# An antibody at the surface of 4-carboxymuconolactone decarboxylase

The starting design is an antibody Fv, a pair of heavy and light variable domains, set against 4-carboxymuconolactone decarboxylase from Actinomycetes. All structures and outcomes here are computed predictions, untested by experiment.

Target: MRVRREVLGDAHVDRAGAATTEFTRPFQDYITEAAWGAVWTRDGLDRRTRSCVTLAVLTALGHREELAMHVRAALRNGLSPAEIGEVLLHTAVYAGVPAANTAFAIAQKVLNEL

Starting design: VH: EVQLQESGPSLVKPSQTLSLTCSVTGDSITEKRRSWIRKFPGNKLEYMGYIDHDGGTYYHPSLKSRISITRDTSKNQYYLQLNSVTTEDTATYYCASGYAGVWGAGTTVTVSS VL: DIVLTQSPATLSVTPGDSVSLSCRASQSVGFMLHWYQQKSHESPRLLIKYADTLLSGIPSRFSGSGSGTDFTLSINSVETEDFGMYFCQQNFRDLQTFGGGTKLEIK

Modelled complex:
């Protein structure tokens, strides 16, 4: 749970916990154990690099809400706004301009939260 | 352009409730996180809490038992309520938008008999 | 709590000097570090967001750098309008905190 809060932020984790029902609990338990407990804690890639991979995959697959969440997470994990832009730009080469254009709009909106 | 203006009493007696209003112009109050921040004598800043775009709130742990942040979207206003005040709550109170990207002018509140 | 320590507490300079202000976090905040200016009798003004992103309308003589725990605000060729208080703020946690400030004053 600490890693999840460090990557995604307290407000997000608190809202996810409050929204958990008996129906969704097995899935939330799986995410906590598998993603945050088992993968994000591993030493094989640092959190910066894991964020780069995550941004690229979410951009390519079109997961818009998760992309916005992970733009915030990338800033927490030590990616600058410029580096986030580089990841999205690189992703355009292999996932296509329309996906990257959407991703830049989402990232810009996140950066404008401040 | 987004503008914020605090209003409310400048003097509150100990044990009473401090109530402040922030009026927002230039956007809808549900478009961004809206915060309350105070500056104590001696220039120390304290983040008191926020109300998020979806109505979710966060409060500073030391204030959680006596703070409430609410909003009225029809008036484009949000509110601070701080119960059971003491002289240690004397400060300049600011409302702010986003993660404090835009601040109101501030209102000084003195807690005194 | 994430403590932000600003140094120096006071910086006395002559207009035209270049200066650097430091903010050190007690634990990593990634790029979630922001810089504010507060002049006498004014509310704080955001200068730099996410460590290095200069806000629109802020003079280009201001710049920010750093990530993680060590951050710097630089002012190239200080002008008389730049004197005042500067503080850093983190929003890495919902319990946001501010540094104690650096006063930039005329020598």
């Amino acid at each position: 749970m600490r890693v999840r809060r460090e990557v995604l932020g307290d407000a997000h984790v608190d809202r996810a916990g409050a929204a958990t029902t008996e129906f969704t609990r097995p899935f939330q338990d799986y995410i906590t154990e598998a993603a945050w407990g088992a993968v994000w804690t591993r030493d094989g890639l640092d959190r910066r690099t894991r964020s780069c991979v995550t941004l690229a995959v979410l951009t390519a697959l079109g997961h818009r809400e998760e992309l916005a969440m992970h733009v915030r997470a990338a800033l927490r994990n030590g990616l600058s706004p410029a580096e986030i832009g580089e990841v999205l730009l690189h992703t355009a080469v292999y996932a296509g301009v329309p996906a990257a254009n959407t991703a830049f709009a989402i990232a810009q909106k996140v950066l404008n939260e401040l | 352009e987004v503008q914020l203006q605090e209003s409310g009493p400048s003097l509150v007696k100990p044990s009473q409730t401090l109530s402040l209003t922030c009026s927002v112009t230039g956007d809808s109050i549900t478009e961004k996180r809206r915060s309350w921040i105070r500056k104590f004598p001696g220039n120390k800043l304290e983040y008191m809490g926020y109300i998020d775009h979806d109505g979710g709130t966060y409060y500073h742990p030391s204030l959680k038992s006596r703070i409430s942040i609410t909003r009225d979207t029809s008036k484009n206003q949000y509110y601070l309520q701080l119960n059971s005040v003491t002289t240690e709550d004397t400060a300049t109170y600011y409302c702010a938008s986003g993660y404090a990207g835009v601040w109101g002018a501030g209102t000084t509140v003195t807690v005194s008999s | 709590d994430i403590v932000l320590t600003q140094s120096p507490a006071t910086l006395s300079v002559t207009p035209g000097d270049s200066v650097s202000l430091s903010c050190r976090a007690s634990q990593s905040v990634g790029f979630m570090l922001h810089w504010y200016q507060q002049k006498s009798h004014e509310s704080p003004r955001l200068l730099i967001k996410y460590a290095d992103t200069l806000l629109s309308g802020i003079p280009s003589r201001f710049s920010g750098s750093g990530s993680g725990t060590d951050f710097t605000l630089s002012i190239n060729s200080v002008e008389t309008e730049d004197f005042g208080m500067y503080f850093c703020q983190q929003n890495f946690r919902d319990l946001q905190t501010f540094g104690g400030g650096t006063k930039l004053e005329i020598k």

Residues are numbered sequentially along each chain, with no antibody scheme.

The light chain makes most of the initial contact. Light F31 and M32 cover target residues L75 to S80, where a helix runs into a loop. Light H34, L46, K49 and Y50 join heavy Y99 around the target's last residue, L114. Heavy D52 and D54 form salt bridges with target R15, as does light R93 with target D10.

Each variant is built on, and compared with, the best design so far, called the working design.

## Around target L114 and the L75 to S80 stretch

The first variant is light N91T, in CDR-L3, where the asparagine only grazes target R76 and L114. The mutation seems to diminish predicted affinity sharply. Threonine still brushes R76 but no longer reaches L114, a change too small to explain the drop.

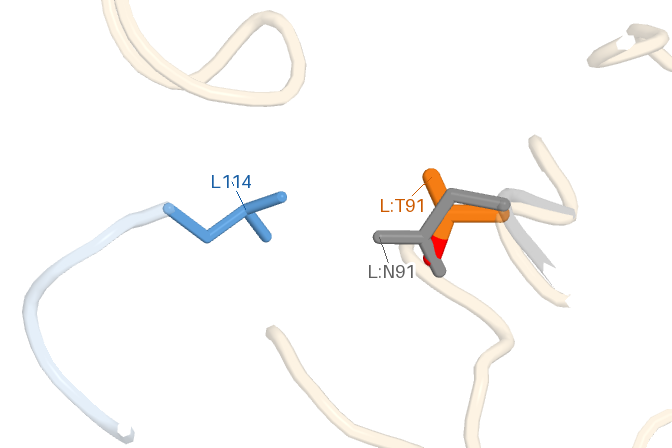
Light N91T beside target L114, with the old side chain in gray, the new one in orange and the target in blue. In every panel, a dashed line is a polar contact in that particular model; the text follows the consensus of the predictions, so the two can differ.

Next comes heavy Y99W/light F31L. Heavy Y99 rests on target L114, while light F31 lies across target G78, L79 and S80 and shares a backbone hydrogen bond with L75. Introducing the pair is predicted to lower binding. Leucine keeps the phenylalanine's contacts, and tryptophan adds packing and a backbone bond with target E113. Extra contacts do not guarantee a better design, and either mutation could be responsible.

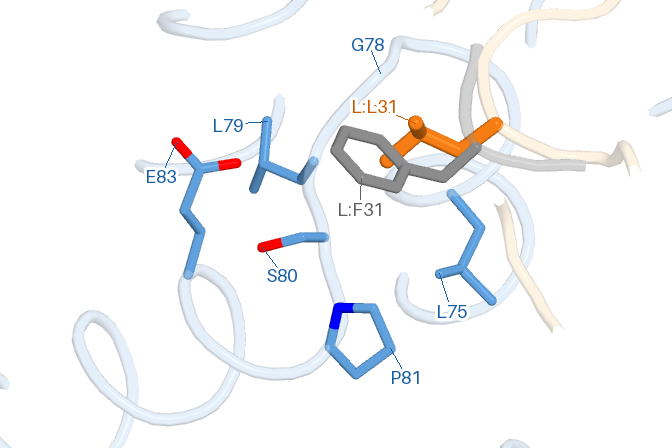
Light F31L with target L75, G78, L79 and S80.

Heavy G101S/light F31L combines the same leucine with a change to a CDR-H3 glycine that skims target L114. Predicted binding after these mutations is reduced. Serine settles against L114, and leucine again preserves the loop contacts. Since both variants contain F31L, the flat aromatic ring may suit this loop better, though leucine is not tested alone.

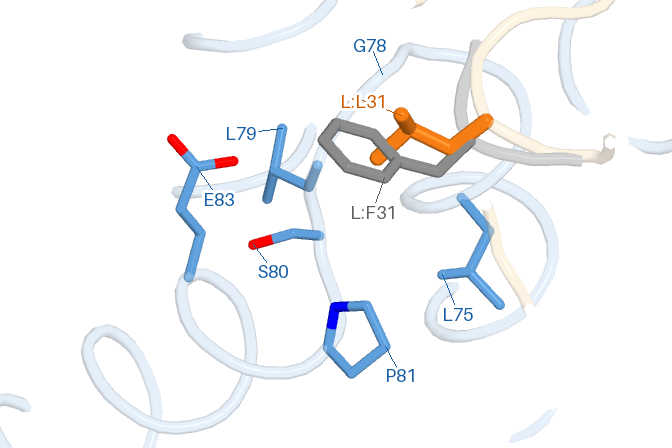
Light F31L against target L75 and the stretch from G78 to P81.

Light G30A adds a methyl group to a CDR-L1 glycine in faint contact with target L75, R76 and G78. When it enters the working design, modelled binding declines. Alanine has the same faint contacts, but neighbouring light F31 loses its backbone bond to target L75, and light Y50 comes off target L114. Glycine may allow a loop shape that a side chain disturbs.

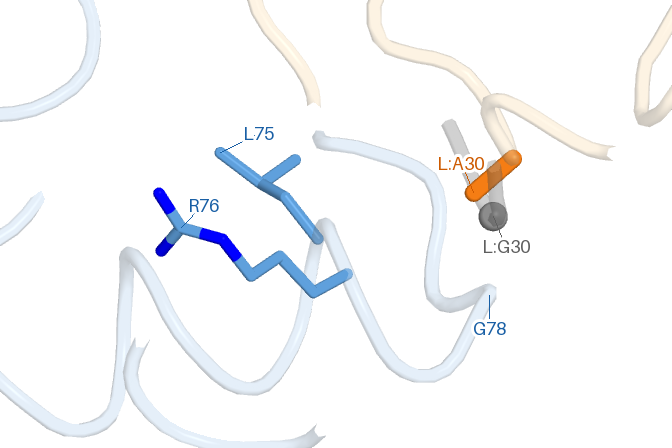
Light G30A near target L75, R76 and G78.

## The target's C-terminal residues

Heavy K32S shortens a CDR-H1 lysine that just reaches target N112. It seems to enhance predicted affinity, and the variant becomes the working design.

Serine makes no lasting contact with the target, but the surroundings rearrange. Heavy G98 and A100 gain backbone hydrogen bonds with target L114 and N112 respectively, and light Y50 bonds to the backbone of target E113. In exchange, heavy Y99, light K49 and light Y50 stop packing against L114. Removing the long, charged side chain probably lets the target's tail lie along the CDR-H3 backbone.

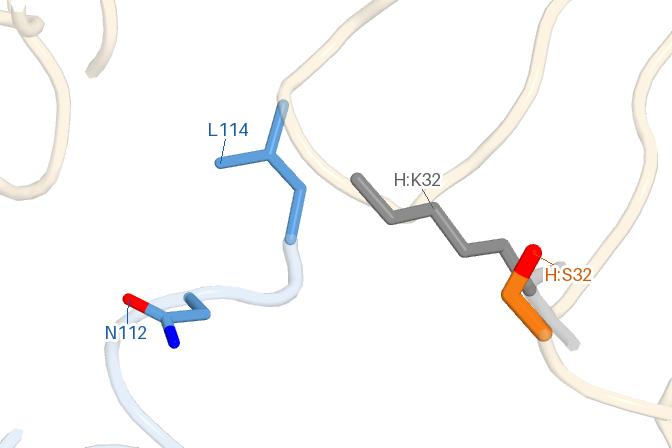
Heavy K32S near target N112 and L114.

With K32S in place, the next variant is heavy G101D/light Y50F. The glycine grazes target L114, while the tyrosine sits against target L75, P81 and L111 and bonds to E113. Introducing both mutations is expected to lower binding. Phenylalanine keeps the packing and adds L114, but has no hydroxyl to offer E113. Aspartate finds no steady partner, and heavy A100 loses its bond to target N112. The lost hydrogen bonding may outweigh the added packing.

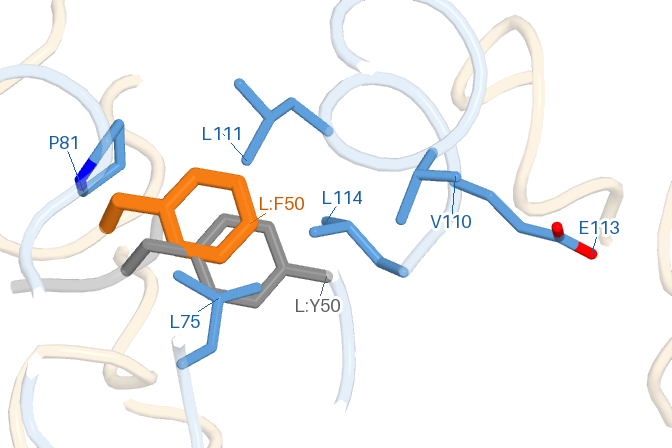
Light Y50F among target L75, P81, L111, E113 and L114.

## CDR-L1 and the loop at target G78

Light F31H/D52S changes the ring lying over target G78 to S80 and a CDR-L2 aspartate at the edge of target S80 and P81. Computed binding after this pair is reduced. Histidine retains the ring's contacts and adds a hydrogen bond to the G78 backbone, while serine falls out of contact. The loop may prefer a less polar ring, but the serine could also account for the loss.

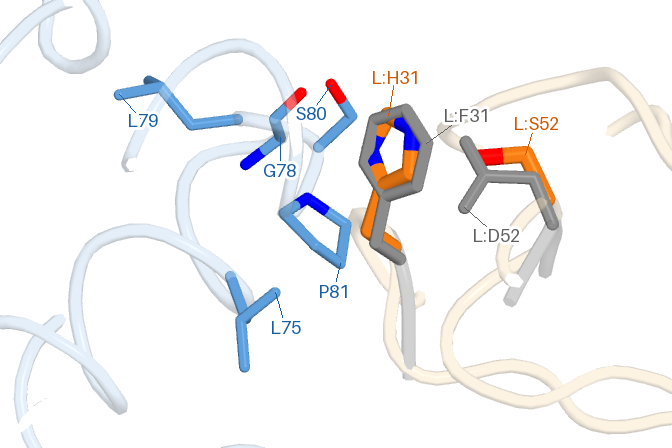
Light F31H/D52S with target L75, G78, L79, S80 and P81.

Light G30A is now tried on the K32S background, where the glycine still skims target L75, R76 and G78. When it is introduced, predicted binding declines. Alanine brushes only L75 and G78, and the effects spread. Heavy A100 loses its bond to target N112, which turns to heavy Y99 and light K49. Heavy D52 gives up its salt bridge with target R15 and ends up near the like-charged E113. A small change in CDR-L1 appears to shift how the whole antibody sits.

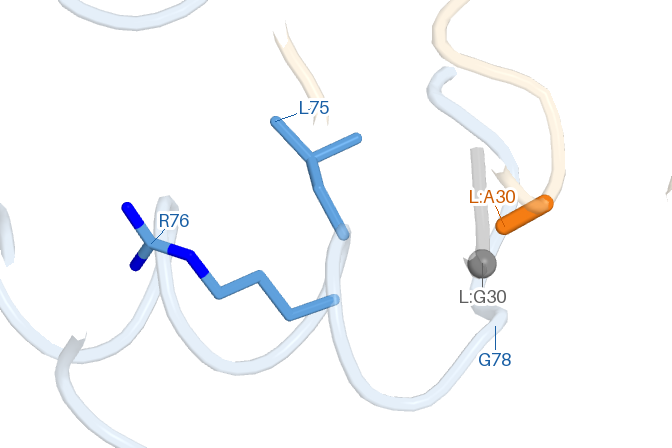
Light G30A beside target L75, R76 and G78.

Light G30D puts a negative charge at that same lightly touching position. It seems to diminish modelled affinity greatly. Aspartate grazes target L75 through G78 without forming a salt bridge to R76. Backbone bonds disappear between light F31 and target L75, heavy G98 and target L114, and heavy A100 and target N112. A new salt bridge from heavy E31 to target K109 does not compensate. Together with alanine, this suggests the position needs glycine's small size or backbone freedom.

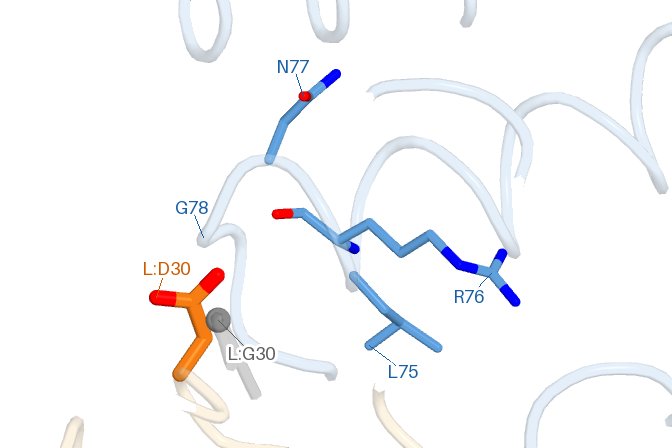
Light G30D beside target L75, R76, N77 and G78.

## The heavy loops and the light chain's aromatic rings

Heavy R33L replaces a CDR-H1 arginine that sits close to another positive charge, target R15. Introducing it is predicted to lower binding. Leucine removes the apparent repulsion but makes no stable target contact. Heavy D52 loses its salt bridge to R15, and heavy A100 and light Y50 lose their bonds to the target's tail. The arginine may help organise its neighbours, which could matter more than the charge clash.

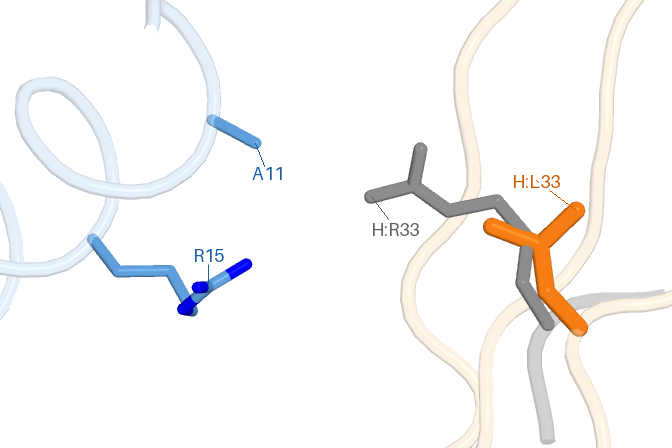
Heavy R33L with target A11 and R15.

Heavy G98V/light Y50F alters the glycine whose backbone bonds to target L114 and the tyrosine that bonds to target E113. When both enter the working design, computed binding declines steeply. Valine only brushes target N112 and L114, with no backbone bond. Phenylalanine again picks up L114, but light H34 lets go of it, and heavy A100 loses its bond to N112. A branched side chain may crowd the tail away from CDR-H3, although its effect cannot be separated from that of Y50F.

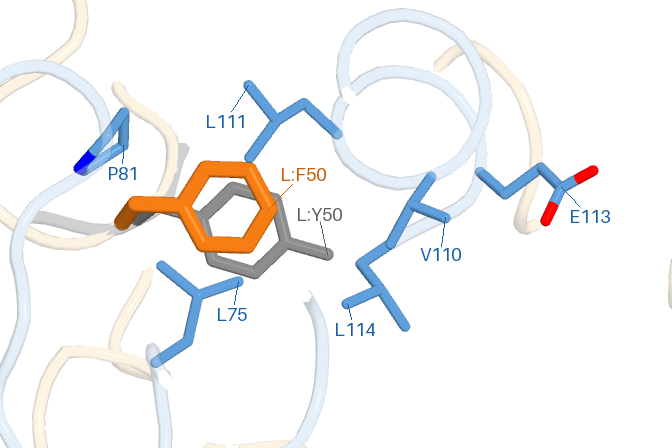
Light Y50F with target L75, P81, L111, E113 and L114.

Heavy G98P/light F31I changes the residues whose backbones bond to target L114 and L75, respectively. Predicted binding afterwards is greatly reduced. Proline presses against target E113 and L114 but loses the bond, as might be expected of a residue with no backbone NH. Isoleucine keeps only target S80 and loses the L75 bond. The heavy A100 bond to target N112 goes too. Disturbing the loop and the tail together plausibly explains the size of the drop.

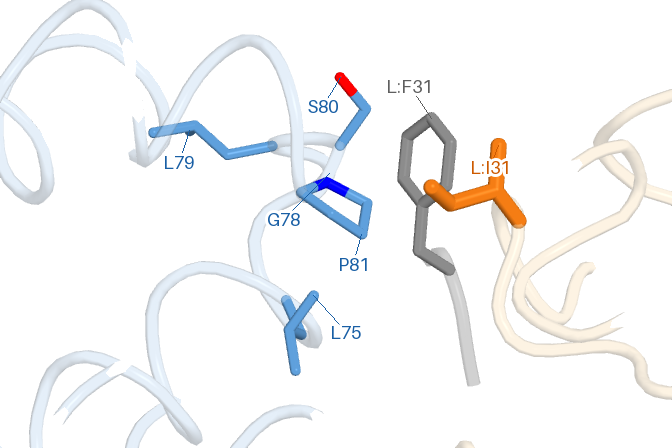
Light F31I against target L75, G78, L79 and S80.

## CDR-L3 and its light-chain neighbours

Light D52N/N91T changes an aspartate that skims target S80 and P81 and an asparagine that now grazes only target L114. The pair seems to leave predicted affinity intact, and the working design stays as it is. The new residues keep those faint contacts, and light K49 regains its packing against L114. N91T was very costly on the starting design, so either K32S or D52N may cushion it here.

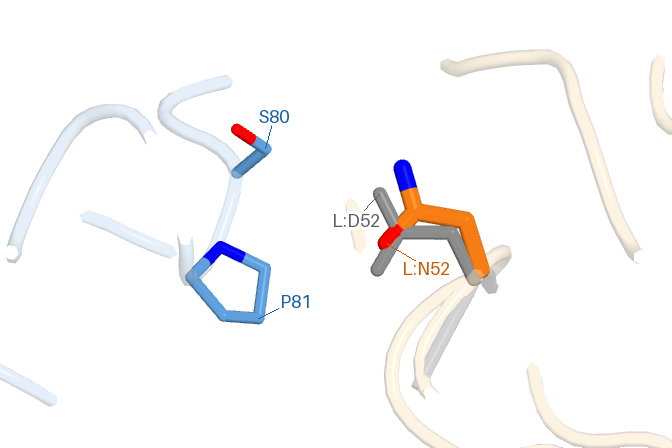
Light D52N near target S80 and P81.

Light R93S removes an arginine that began in a salt bridge with target D10 but hardly reaches it in the working design. Introducing it is expected to leave binding about the same, and it is not carried forward. Serine has no steady target contact, suggesting that the arginine contributes little by this stage.

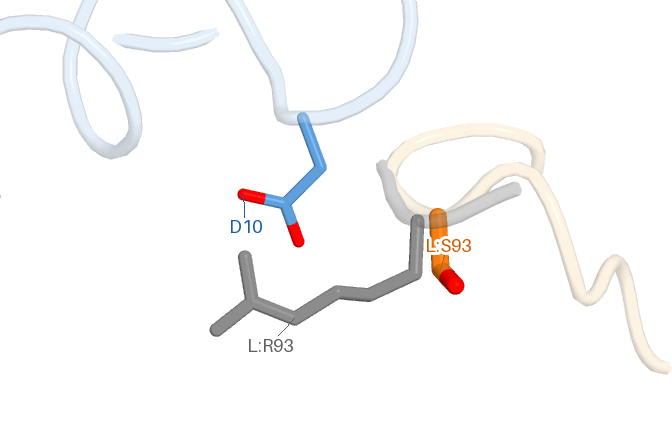
Light R93S near target D10.

Light M32I/D94I replaces a methionine lying against target L75 and R76 and an aspartate that touches target A11 and bonds to its backbone. Modelled binding after these mutations is severely reduced. The antibody can no longer be placed reliably on the target, so there are no new contacts to interpret. Stiff, branched isoleucine may fit poorly where flexible methionine did, and its side chain cannot hydrogen bond as aspartate's can. Either change could be the cause.

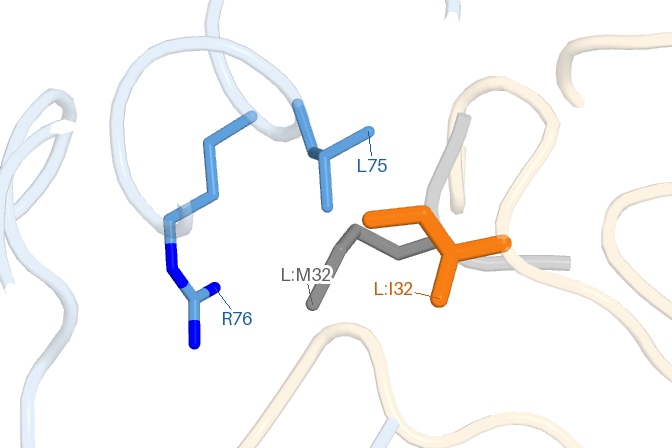
Light M32I with target L75 and R76.

## CDR-H3 and CDR-L2, facing target N112 and P81

Heavy A100S/light D52Y changes the alanine whose backbone bonds to target N112 and the aspartate bordering target S80 and P81. When the pair is introduced, predicted binding declines. Serine merely brushes N112, and tyrosine makes only glancing contact with target S80 and A82. Light K49 switches its hydrogen bond from target L111 to N112, while light F31 and Y50 lose theirs to target L75 and E113. Added bulk at either site may push the partners out of alignment.

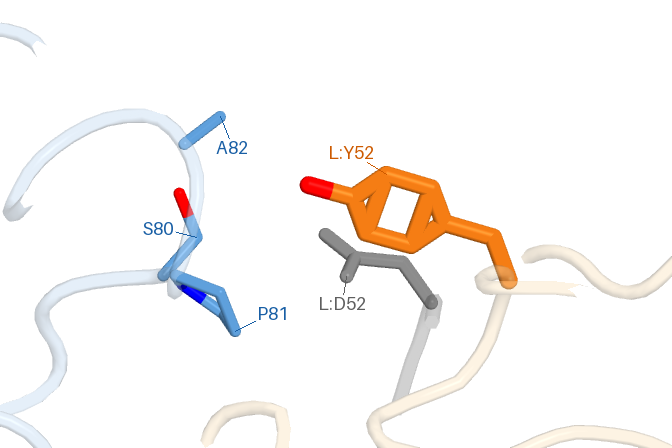
Light D52Y near target S80, P81 and A82.

Heavy A100G/light T53I changes that same N112-bonded alanine along with a CDR-L2 threonine that grazes target P81. The pair seems to enhance predicted affinity and joins the working design.

Glycine keeps the backbone bond to N112, and isoleucine packs against target P81 and L111. Light F31 also reaches P81, as light Y50 releases it. Isoleucine plausibly covers this nonpolar patch better than threonine, and glycine may ease the fit against the tail, but neither mutation is tested alone.

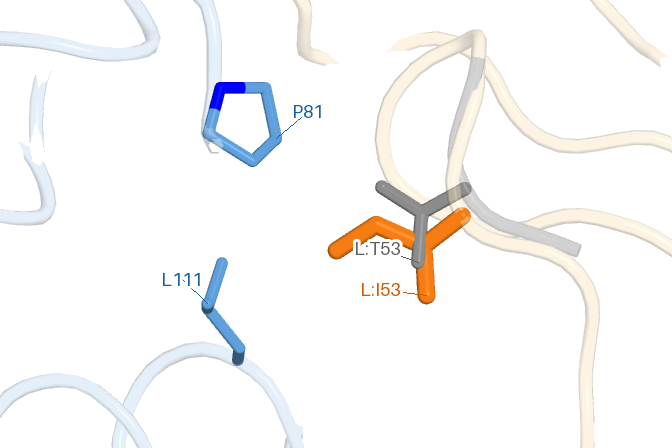
Light T53I with target P81 and L111.

## The whole interface

The best design carries heavy K32S/A100G and light T53I. It is predicted to bind far better than the start, with a confidently modelled interface.

Final design: VH: EVQLQESGPSLVKPSQTLSLTCSVTGDSITESRRSWIRKFPGNKLEYMGYIDHDGGTYYHPSLKSRISITRDTSKNQYYLQLNSVTTEDTATYYCASGYGGVWGAGTTVTVSS VL: DIVLTQSPATLSVTPGDSVSLSCRASQSVGFMLHWYQQKSHESPRLLIKYADILLSGIPSRFSGSGSGTDFTLSINSVETEDFGMYFCQQNFRDLQTFGGGTKLEIK

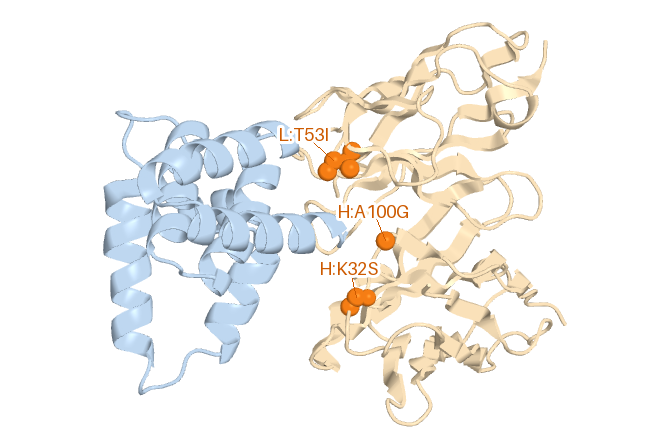
The final complex, with the target in pale blue, the binder in pale orange and the side chains that differ from the start as orange spheres.

The predictions favor a binder that holds both the target's L75 to P81 stretch and its tail, L111 to L114. On the first, they favor phenylalanine at light 31, with its backbone bonded to target L75, flanked by glycine at light 30. Light M32 and F92 cover target R76, and a hydrophobic side chain at light 53 spans target P81 and L111.

At the tail, the predictions favor close backbone pairing with CDR-H3. The best design has glycines at heavy 98 and 100, bonded to target L114 and N112, with heavy Y99 between them and a small serine at heavy 32. Light K49 and Y50 supply further hydrogen bonds to the tail's backbone, while light H34 and L46 cradle L114. The original salt bridges to target D10 and R15 are absent from this design and appear dispensable.

The predictions argue against adding a side chain at light 30, or swapping heavy R33 for leucine to relieve its charge clash. On the weaker evidence of paired mutations, they also discourage bulk at heavy 98, removing the light Y50 hydroxyl, and replacing light F31 or M32. Overall, they favor added nonpolar packing when it preserves the hydrogen bonds to the target's backbone.